Scientist: The starting design is a nanobody against the chi subunit of DNA polymerase III from Maricaulales.

The target is: MSDVASETSGPDYWFYHLEGSTLEGVLPDLLEKSLSRGWRVLVKLPPDKQKQFDDHLWTFRDDSFIPHGRDDEPMADWQPVLLSSDIKVATGFDIVFLLDGAEVEISEGVSRVMVMINGRSEQDVSRERGRWKALKAINASLAYYQQNERGRWEKRA

The nanobody is: EVQLVESGGGLVQAGGSLRLFCAASGFTLGNYATAWLRQAPGKRREWVAYINVKDQTWYADSVRDRFTISRDNAKNTVSLQMNSLKPEDTAIYFCAAYREEGDDNLLGGPIHHHWGQGTQVTVSS

Computed backbone of the complex, before any changes:
């Protein structure tokens, strides 16, 4: 069988460059889709945004649910989506989302790392361009998706 | 008509058991990730148990080893077996179903959500 390549090549790194949408508008849908695929998800983010995003995920749509928790609550290890600022190694997750330039060591078993870029921030774009170059230099599996001004997604690389 | 309806709630003494059912009509629940959530008075809604389309299951720690979520595709239902019930399990329990159709990049494709109206579970001490 020829599907061993995904296990030997490390995770796929997918960059999502937002232009016409906000992170608050896009991330919950990506999380719901990740959960529906059976993935255990880490969302790595700054500590000052943990409560804000936790509250947002409970309320962003009346017709939605995202089972999740924060790393400062008891039982953090049992949540299908974990919001964390302090985790140093992504152990026990299938998928990692990196927000606001967050970093985490990627452990065996992570299949995808999704890098969220605020395209309206020159600082974010510049920082993530640097991350892209570093990953490209080690021949990581990369894809780059960018919104146009109408919110439509296009693959750029 | 498309509906998701919970049943099986009621009053039970601590240490007892209940089985909740979530029945779908108008759509095939086996194509959906399904969760049980609960909301106690004065508390935010929290997820309790989750079963995805691959029948993998997840539980909140507060109910781990006491509750079991399962799917019966022949009856188009998902159920929640609740054992060793405690007063802190008192809540309105909701069933929610989610399905999406999209590429591996998670962009695009239709999203379908369904919620039931909830069923009350009261555990007396």

How does it sit?

Colleague: Every structure and outcome here comes from computation, with no affinity measured. Numbering runs sequentially along each chain, without an antibody scheme. The binder's Ala35, Leu37, Tyr50, Ala96, Tyr98 and Trp115 surround target Phe65. Its long third binding loop, CDR3, crosses the target helix carrying Lys33 and Arg37 and reaches an aromatic patch of Tyr16, Tyr145 and Trp153.

Scientist: Binder Tyr50 lies against target Leu35, Phe65 and Pro67 and hydrogen-bonds to the Leu35 backbone. What does Tyr50→Arg do?

Colleague: It is predicted to impair binding severely. No reliable pose emerges, but a flexible, charged side chain probably suits this nonpolar patch poorly.

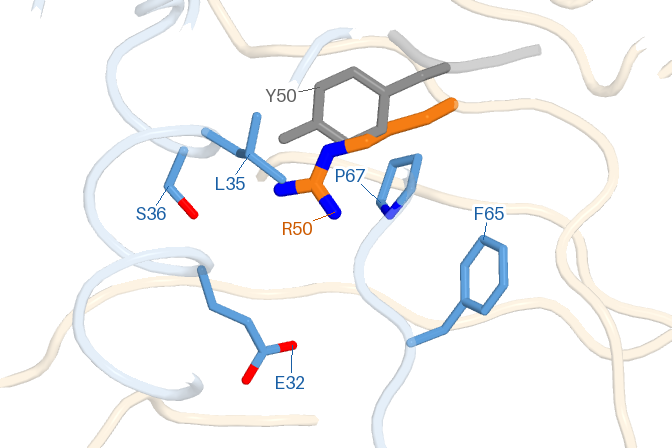
Tyr50→Arg, with the old side chain gray, the new one orange and target residues, including Leu35, Phe65 and Pro67, blue. In every panel, a dashed line is a polar contact in that particular model; only those that persist from model to model count as bonds in the text.

Scientist: And Asp104→Lys? The aspartate forms a salt bridge with target Arg37 and a backbone hydrogen bond to Arg112.

Colleague: That swap is predicted to be tolerated, without gain, so the start remains the baseline. Lysine makes a backbone hydrogen bond to target Arg37, which binder Leu106 now also touches. The salt bridge appears replaceable.

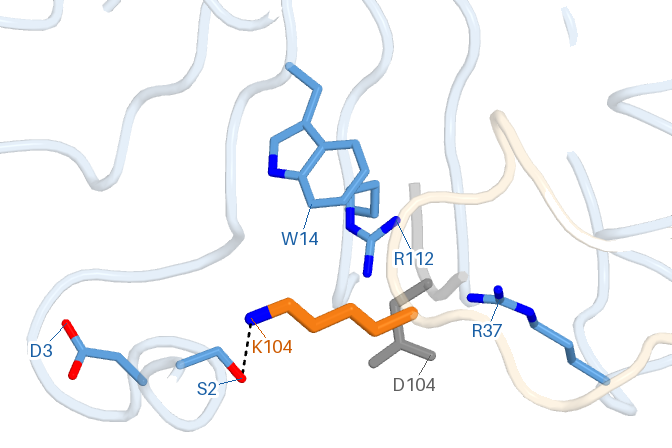
Asp104→Lys near target Trp14, Arg37 and Arg112.

Scientist: Binder Tyr98 touches target Glu32, Ser36 and Phe65, while binder Leu106 meets target Lys33, Trp39 and Met114. What about Tyr98→Lys/Leu106→Tyr?

Colleague: This candidate is expected to hurt. Lysine pairs with target Glu32, and tyrosine reaches further target residues, including Leu30 and Ile95. Charge beside Phe65 or crowding could be responsible, but the swaps cannot be separated.

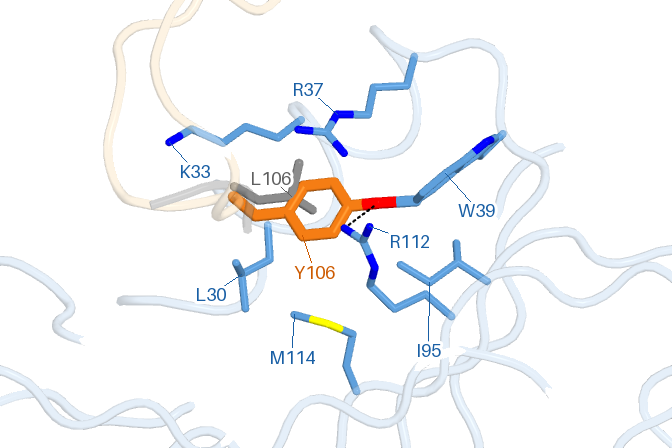
Leu106→Tyr among target Lys33, Trp39, Ile95 and Met114.

Scientist: What if Asp104→Leu replaces the aspartate that meets target Arg37 and Arg112?

Colleague: That is predicted to be very damaging, and it yields no dependable pose. Since lysine is tolerated, losing the negative charge seems an insufficient explanation.

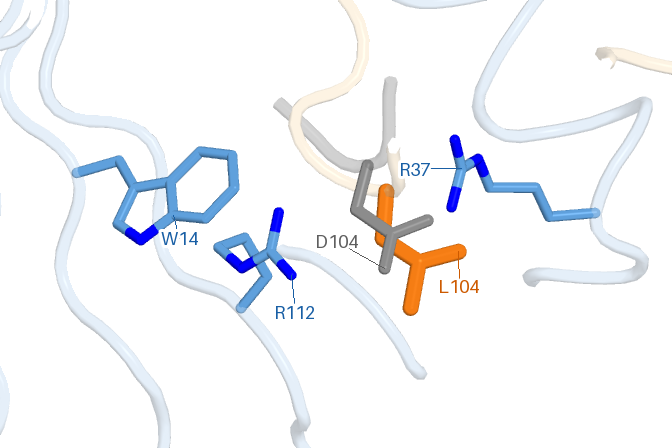
Asp104→Leu near target Trp14, Arg37 and Arg112.

Scientist: Binder Val53 only grazes target Ser36. How does Val53→Gln fare?

Colleague: It is predicted to impair binding. Glutamine adds a hydrogen bond to the Ser36 backbone, so the contacts do not explain the decline.

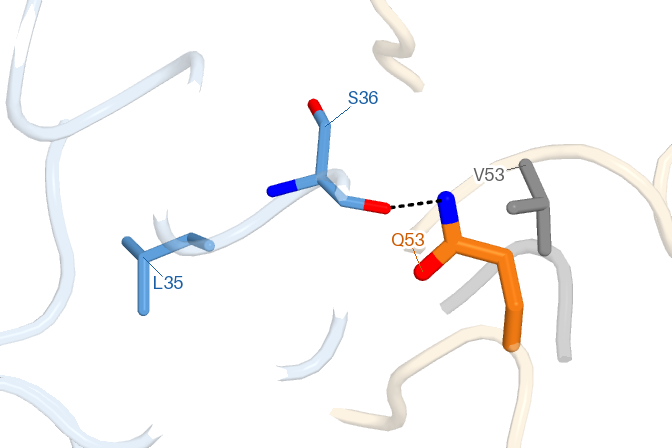
Val53→Gln beside target Leu35 and Ser36.

Scientist: The binder's Trp58 rests on target Arg40 and Pro80. What about Trp58→Phe?

Colleague: This swap is expected to help, and it enters the baseline. Phenylalanine settles against target Trp78, Gln79 and Pro80, although binder Asp61 and Arg64 lose contacts. The smaller ring may fit this loop better.

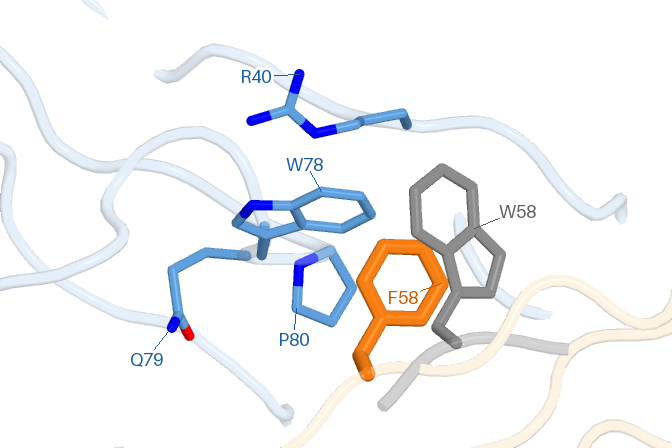
Binder Trp58→Phe against target Arg40, Trp78, Gln79 and Pro80.

Scientist: And Asp103→Trp, where the binder's backbone hydrogen-bonds to target Arg37?

Colleague: It is expected to hurt badly. Tryptophan hardly reaches Arg37, and binder Gly102 and Asn105 lose their backbone bonds to target Arg37 and Tyr16. The bulky ring probably displaces this stretch of CDR3.

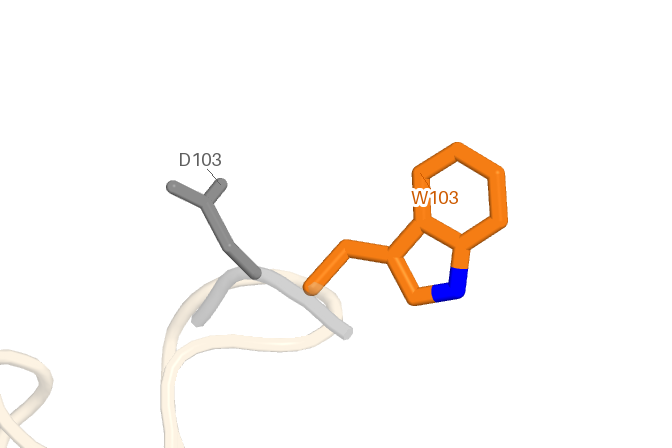
Asp103→Trp, with the old binder laid onto the new pose.

Scientist: Binder Ala33 just brushes target Leu35 and Ser36. What follows from Ala33→Val?

Colleague: Predicted binding is about the same, so alanine stays. Valine meets target Ser36 and binder Asp61 regains target Met75, but other contacts go, including binder Tyr50's hydrogen bond. The changes may cancel.

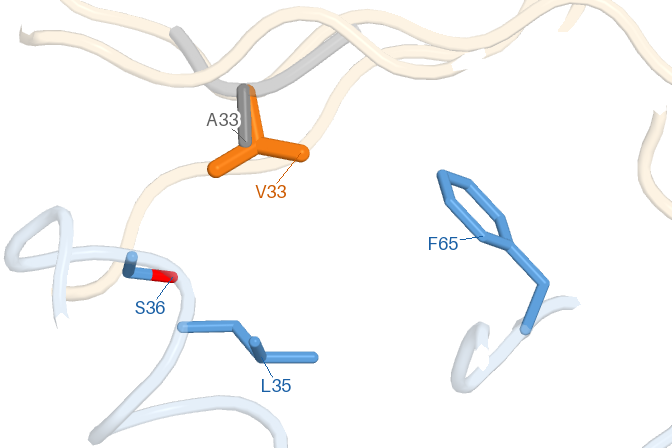
Ala33→Val near target Leu35, Ser36 and Phe65.

Scientist: Binder Glu100 leans on target Lys33 and forms a salt bridge with Arg37. What about Glu100→Trp?

Colleague: It is predicted to be advantageous and joins Phe58 in the baseline. The salt bridge goes, while tryptophan lies against Lys33 and makes a backbone hydrogen bond to target Ser36. A broad ring plausibly suits lysine's long hydrocarbon stem.

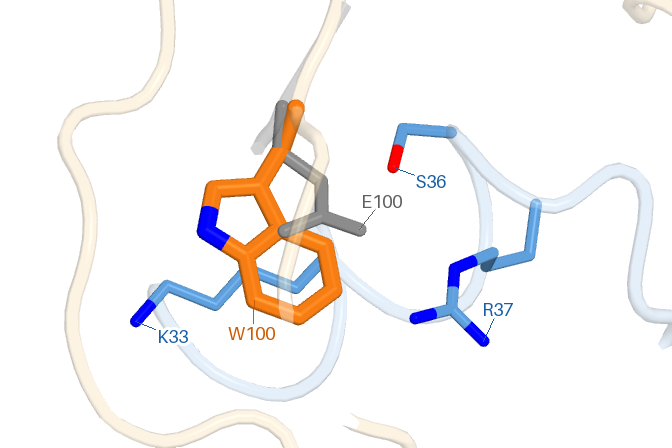
Glu100→Trp beside target Lys33, Ser36 and Arg37.

Scientist: Binder Gly102 bonds through its backbone to target Arg37. How does Gly102→Pro compare?

Colleague: This candidate is expected to hurt. Proline makes no lasting target contact, and binder Trp100 loses its bond to target Ser36. Proline's rigid ring may forbid a loop shape that glycine allows.

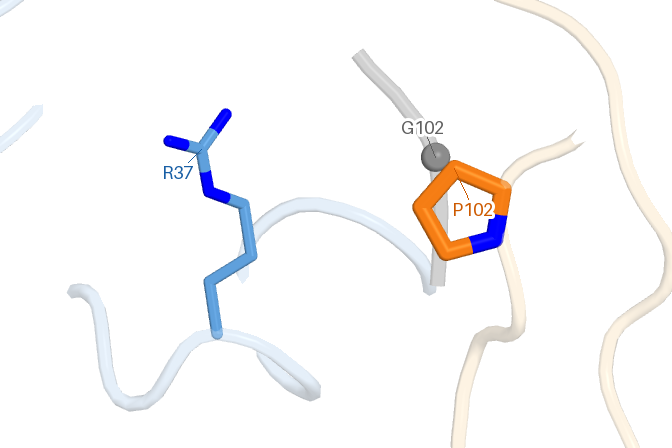
Gly102→Pro near target Arg37.

Scientist: Binder Trp100 meets target Lys33 and Ser36, and binder Leu107 sits on the aromatic patch. What does Trp100→Tyr/Leu107→Asp do?

Colleague: Together they are predicted to be damaging. Tyrosine keeps tryptophan's contacts and adds target Arg37. Aspartate forms a salt bridge with target Arg152 but leaves Tyr16 and Tyr145. Losing that nonpolar contact is a plausible cause, though neither swap appears alone.

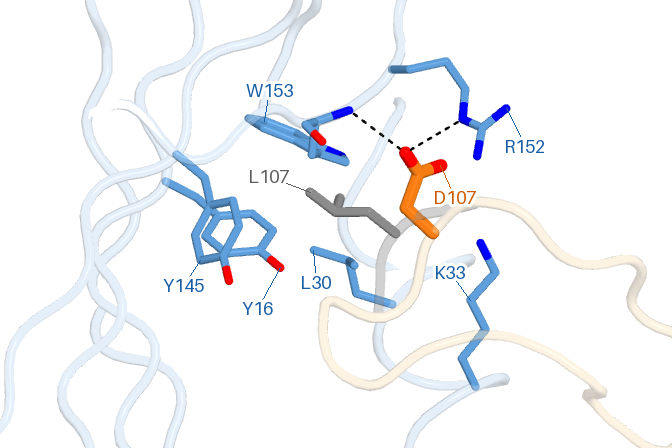
Leu107→Asp near target Tyr16, Tyr145, Arg152 and Trp153.

Scientist: And Val53→Glu/Leu106→Met? The valine skims target Ser36 through Gly38, while the leucine nestles among target Leu30, Lys33, Trp39 and Met114.

Colleague: The pair is predicted to impair binding greatly. Glutamate touches Ser36, and methionine trades Leu30 and Met114 for target Ser34, Arg37 and Ile95. Binder Gly102 and Gly108 lose backbone bonds to the helix, suggesting a less settled CDR3, but either swap could contribute.

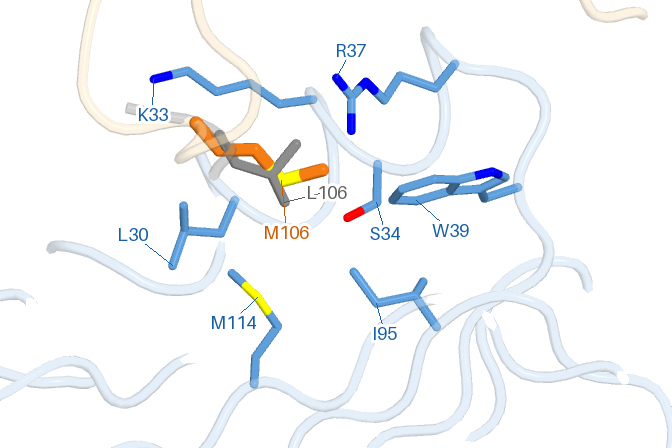
Leu106→Met among target Leu30, Lys33, Trp39 and Met114.

Scientist: What about Leu106→Trp alone, in that same pocket?

Colleague: It is expected to hurt. Tryptophan reaches target Trp14, Ile95 and Arg112 but leaves Leu30 and Met114, and binder Tyr50 and Gly102 lose their hold on the helix. The ring is probably too large to sit as leucine does.

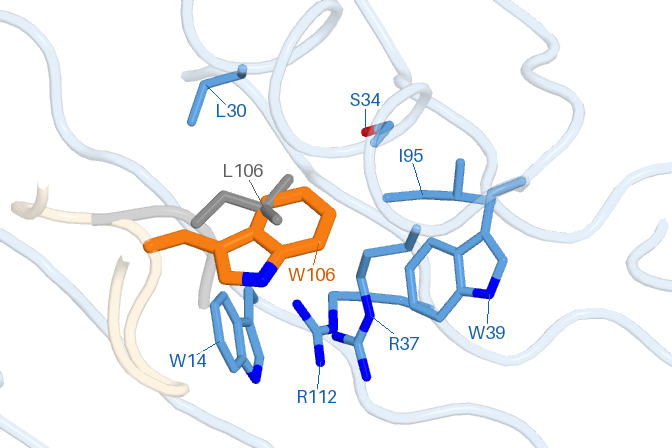
Leu106→Trp among target Trp14, Leu30, Trp39 and Ile95.

Scientist: In this baseline, binder Tyr50 touches target Leu35, Phe65, Pro67 and Pro80. How does Tyr50→Arg fare here?

Colleague: It is predicted to be highly damaging. Arginine forms a salt bridge with target Glu32 but gives up Phe65, Pro80 and the hydrogen bond to Leu35. The charge pair apparently cannot replace the ring's fit.

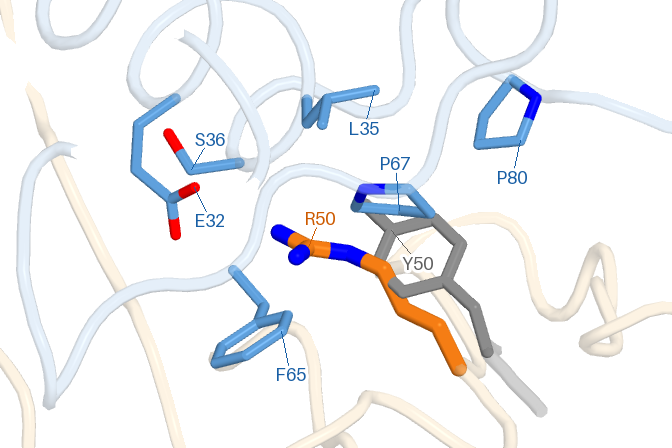
Tyr50→Arg near target Glu32, Leu35, Phe65 and Pro80.

Scientist: Binder Tyr98 touches target Glu32, Leu35, Ser36 and Phe65. Binder Asp104 meets target Trp14 and pairs with Arg37 and Arg112. What about Tyr98→Met/Asp104→Tyr?

Colleague: This candidate is predicted to improve binding and becomes the baseline. Methionine keeps Glu32, Leu35 and Phe65, while the new tyrosine lies against target Arg37, Trp39 and Arg112. Rings can stack on arginine's flat charged group, and methionine may mould around Phe65, but the credit belongs to the pair.

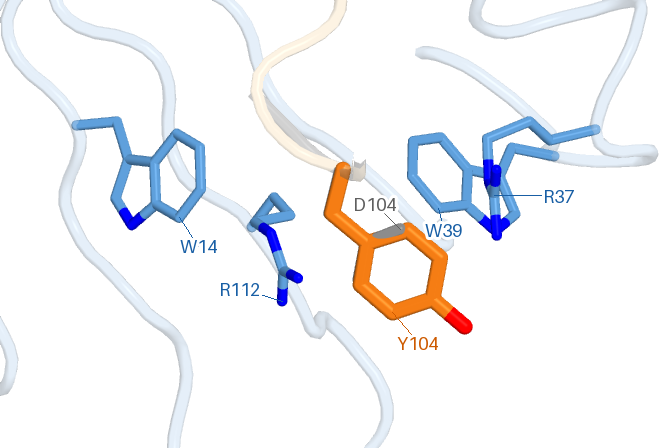
Asp104→Tyr among target Trp14, Arg37, Trp39 and Arg112.

Scientist: Binder Lys54 touches target Gly38 and hydrogen-bonds to its backbone. What does Lys54→Asn do?

Colleague: It is predicted to be neutral, so lysine stays. Asparagine only brushes target Arg37 and Gly38, suggesting that the lost bond contributes little.

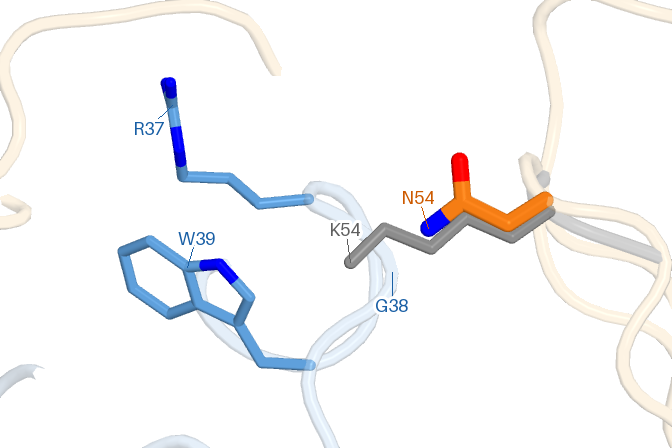
Lys54→Asn near target Arg37, Gly38 and Trp39.

Scientist: Which design comes out best overall?

Colleague: The one carrying Trp58→Phe/Tyr98→Met/Glu100→Trp/Asp104→Tyr. It is predicted to bind far better than the start, with a confidently modelled interface.

Its sequence is: EVQLVESGGGLVQAGGSLRLFCAASGFTLGNYATAWLRQAPGKRREWVAYINVKDQTFYADSVRDRFTISRDNAKNTVSLQMNSLKPEDTAIYFCAAMRWEGDYNLLGGPIHHHWGQGTQVTVSS

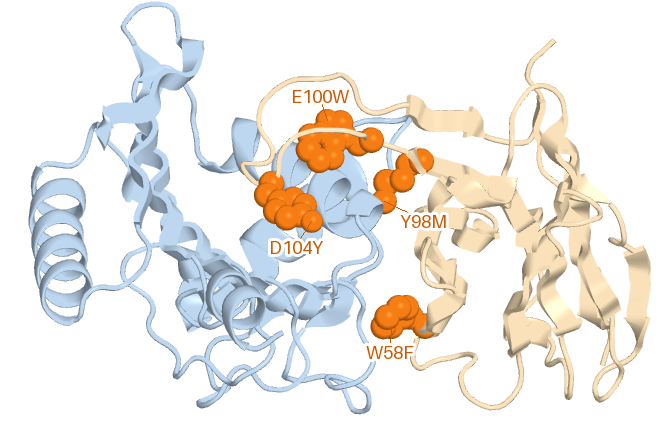
The final complex, with the target pale blue, the binder pale orange and side chains that differ from the start as orange spheres.

Scientist: So what does this target want from a binder?

Colleague: The predictions favor a largely nonpolar cradle for target Phe65, including binder Leu37, Tyr50, Met98 and Trp115, and phenylalanine over tryptophan at binder position 58. Along the target helix, they favor tryptophan at binder position 100 and, together with Met98, tyrosine at 104, so rings can serve where salt bridges seem the obvious choice. They also favor keeping the binder's flexible Gly102 and small Asp103, with Leu106 in the pocket by target Trp39 and binder Leu107 on the aromatic patch.

In the binder, they disfavor arginine at 50, glutamine at 53, proline at 102, tryptophan at 103 or 106, and leucine at 104. Lysine at 98, aspartate at 107 and the other replacements for Leu106 are suspect, though seen only in pairs. An added salt bridge or a wider spread of contacts seems a poor trade when it costs existing nonpolar fit or unsettles CDR3.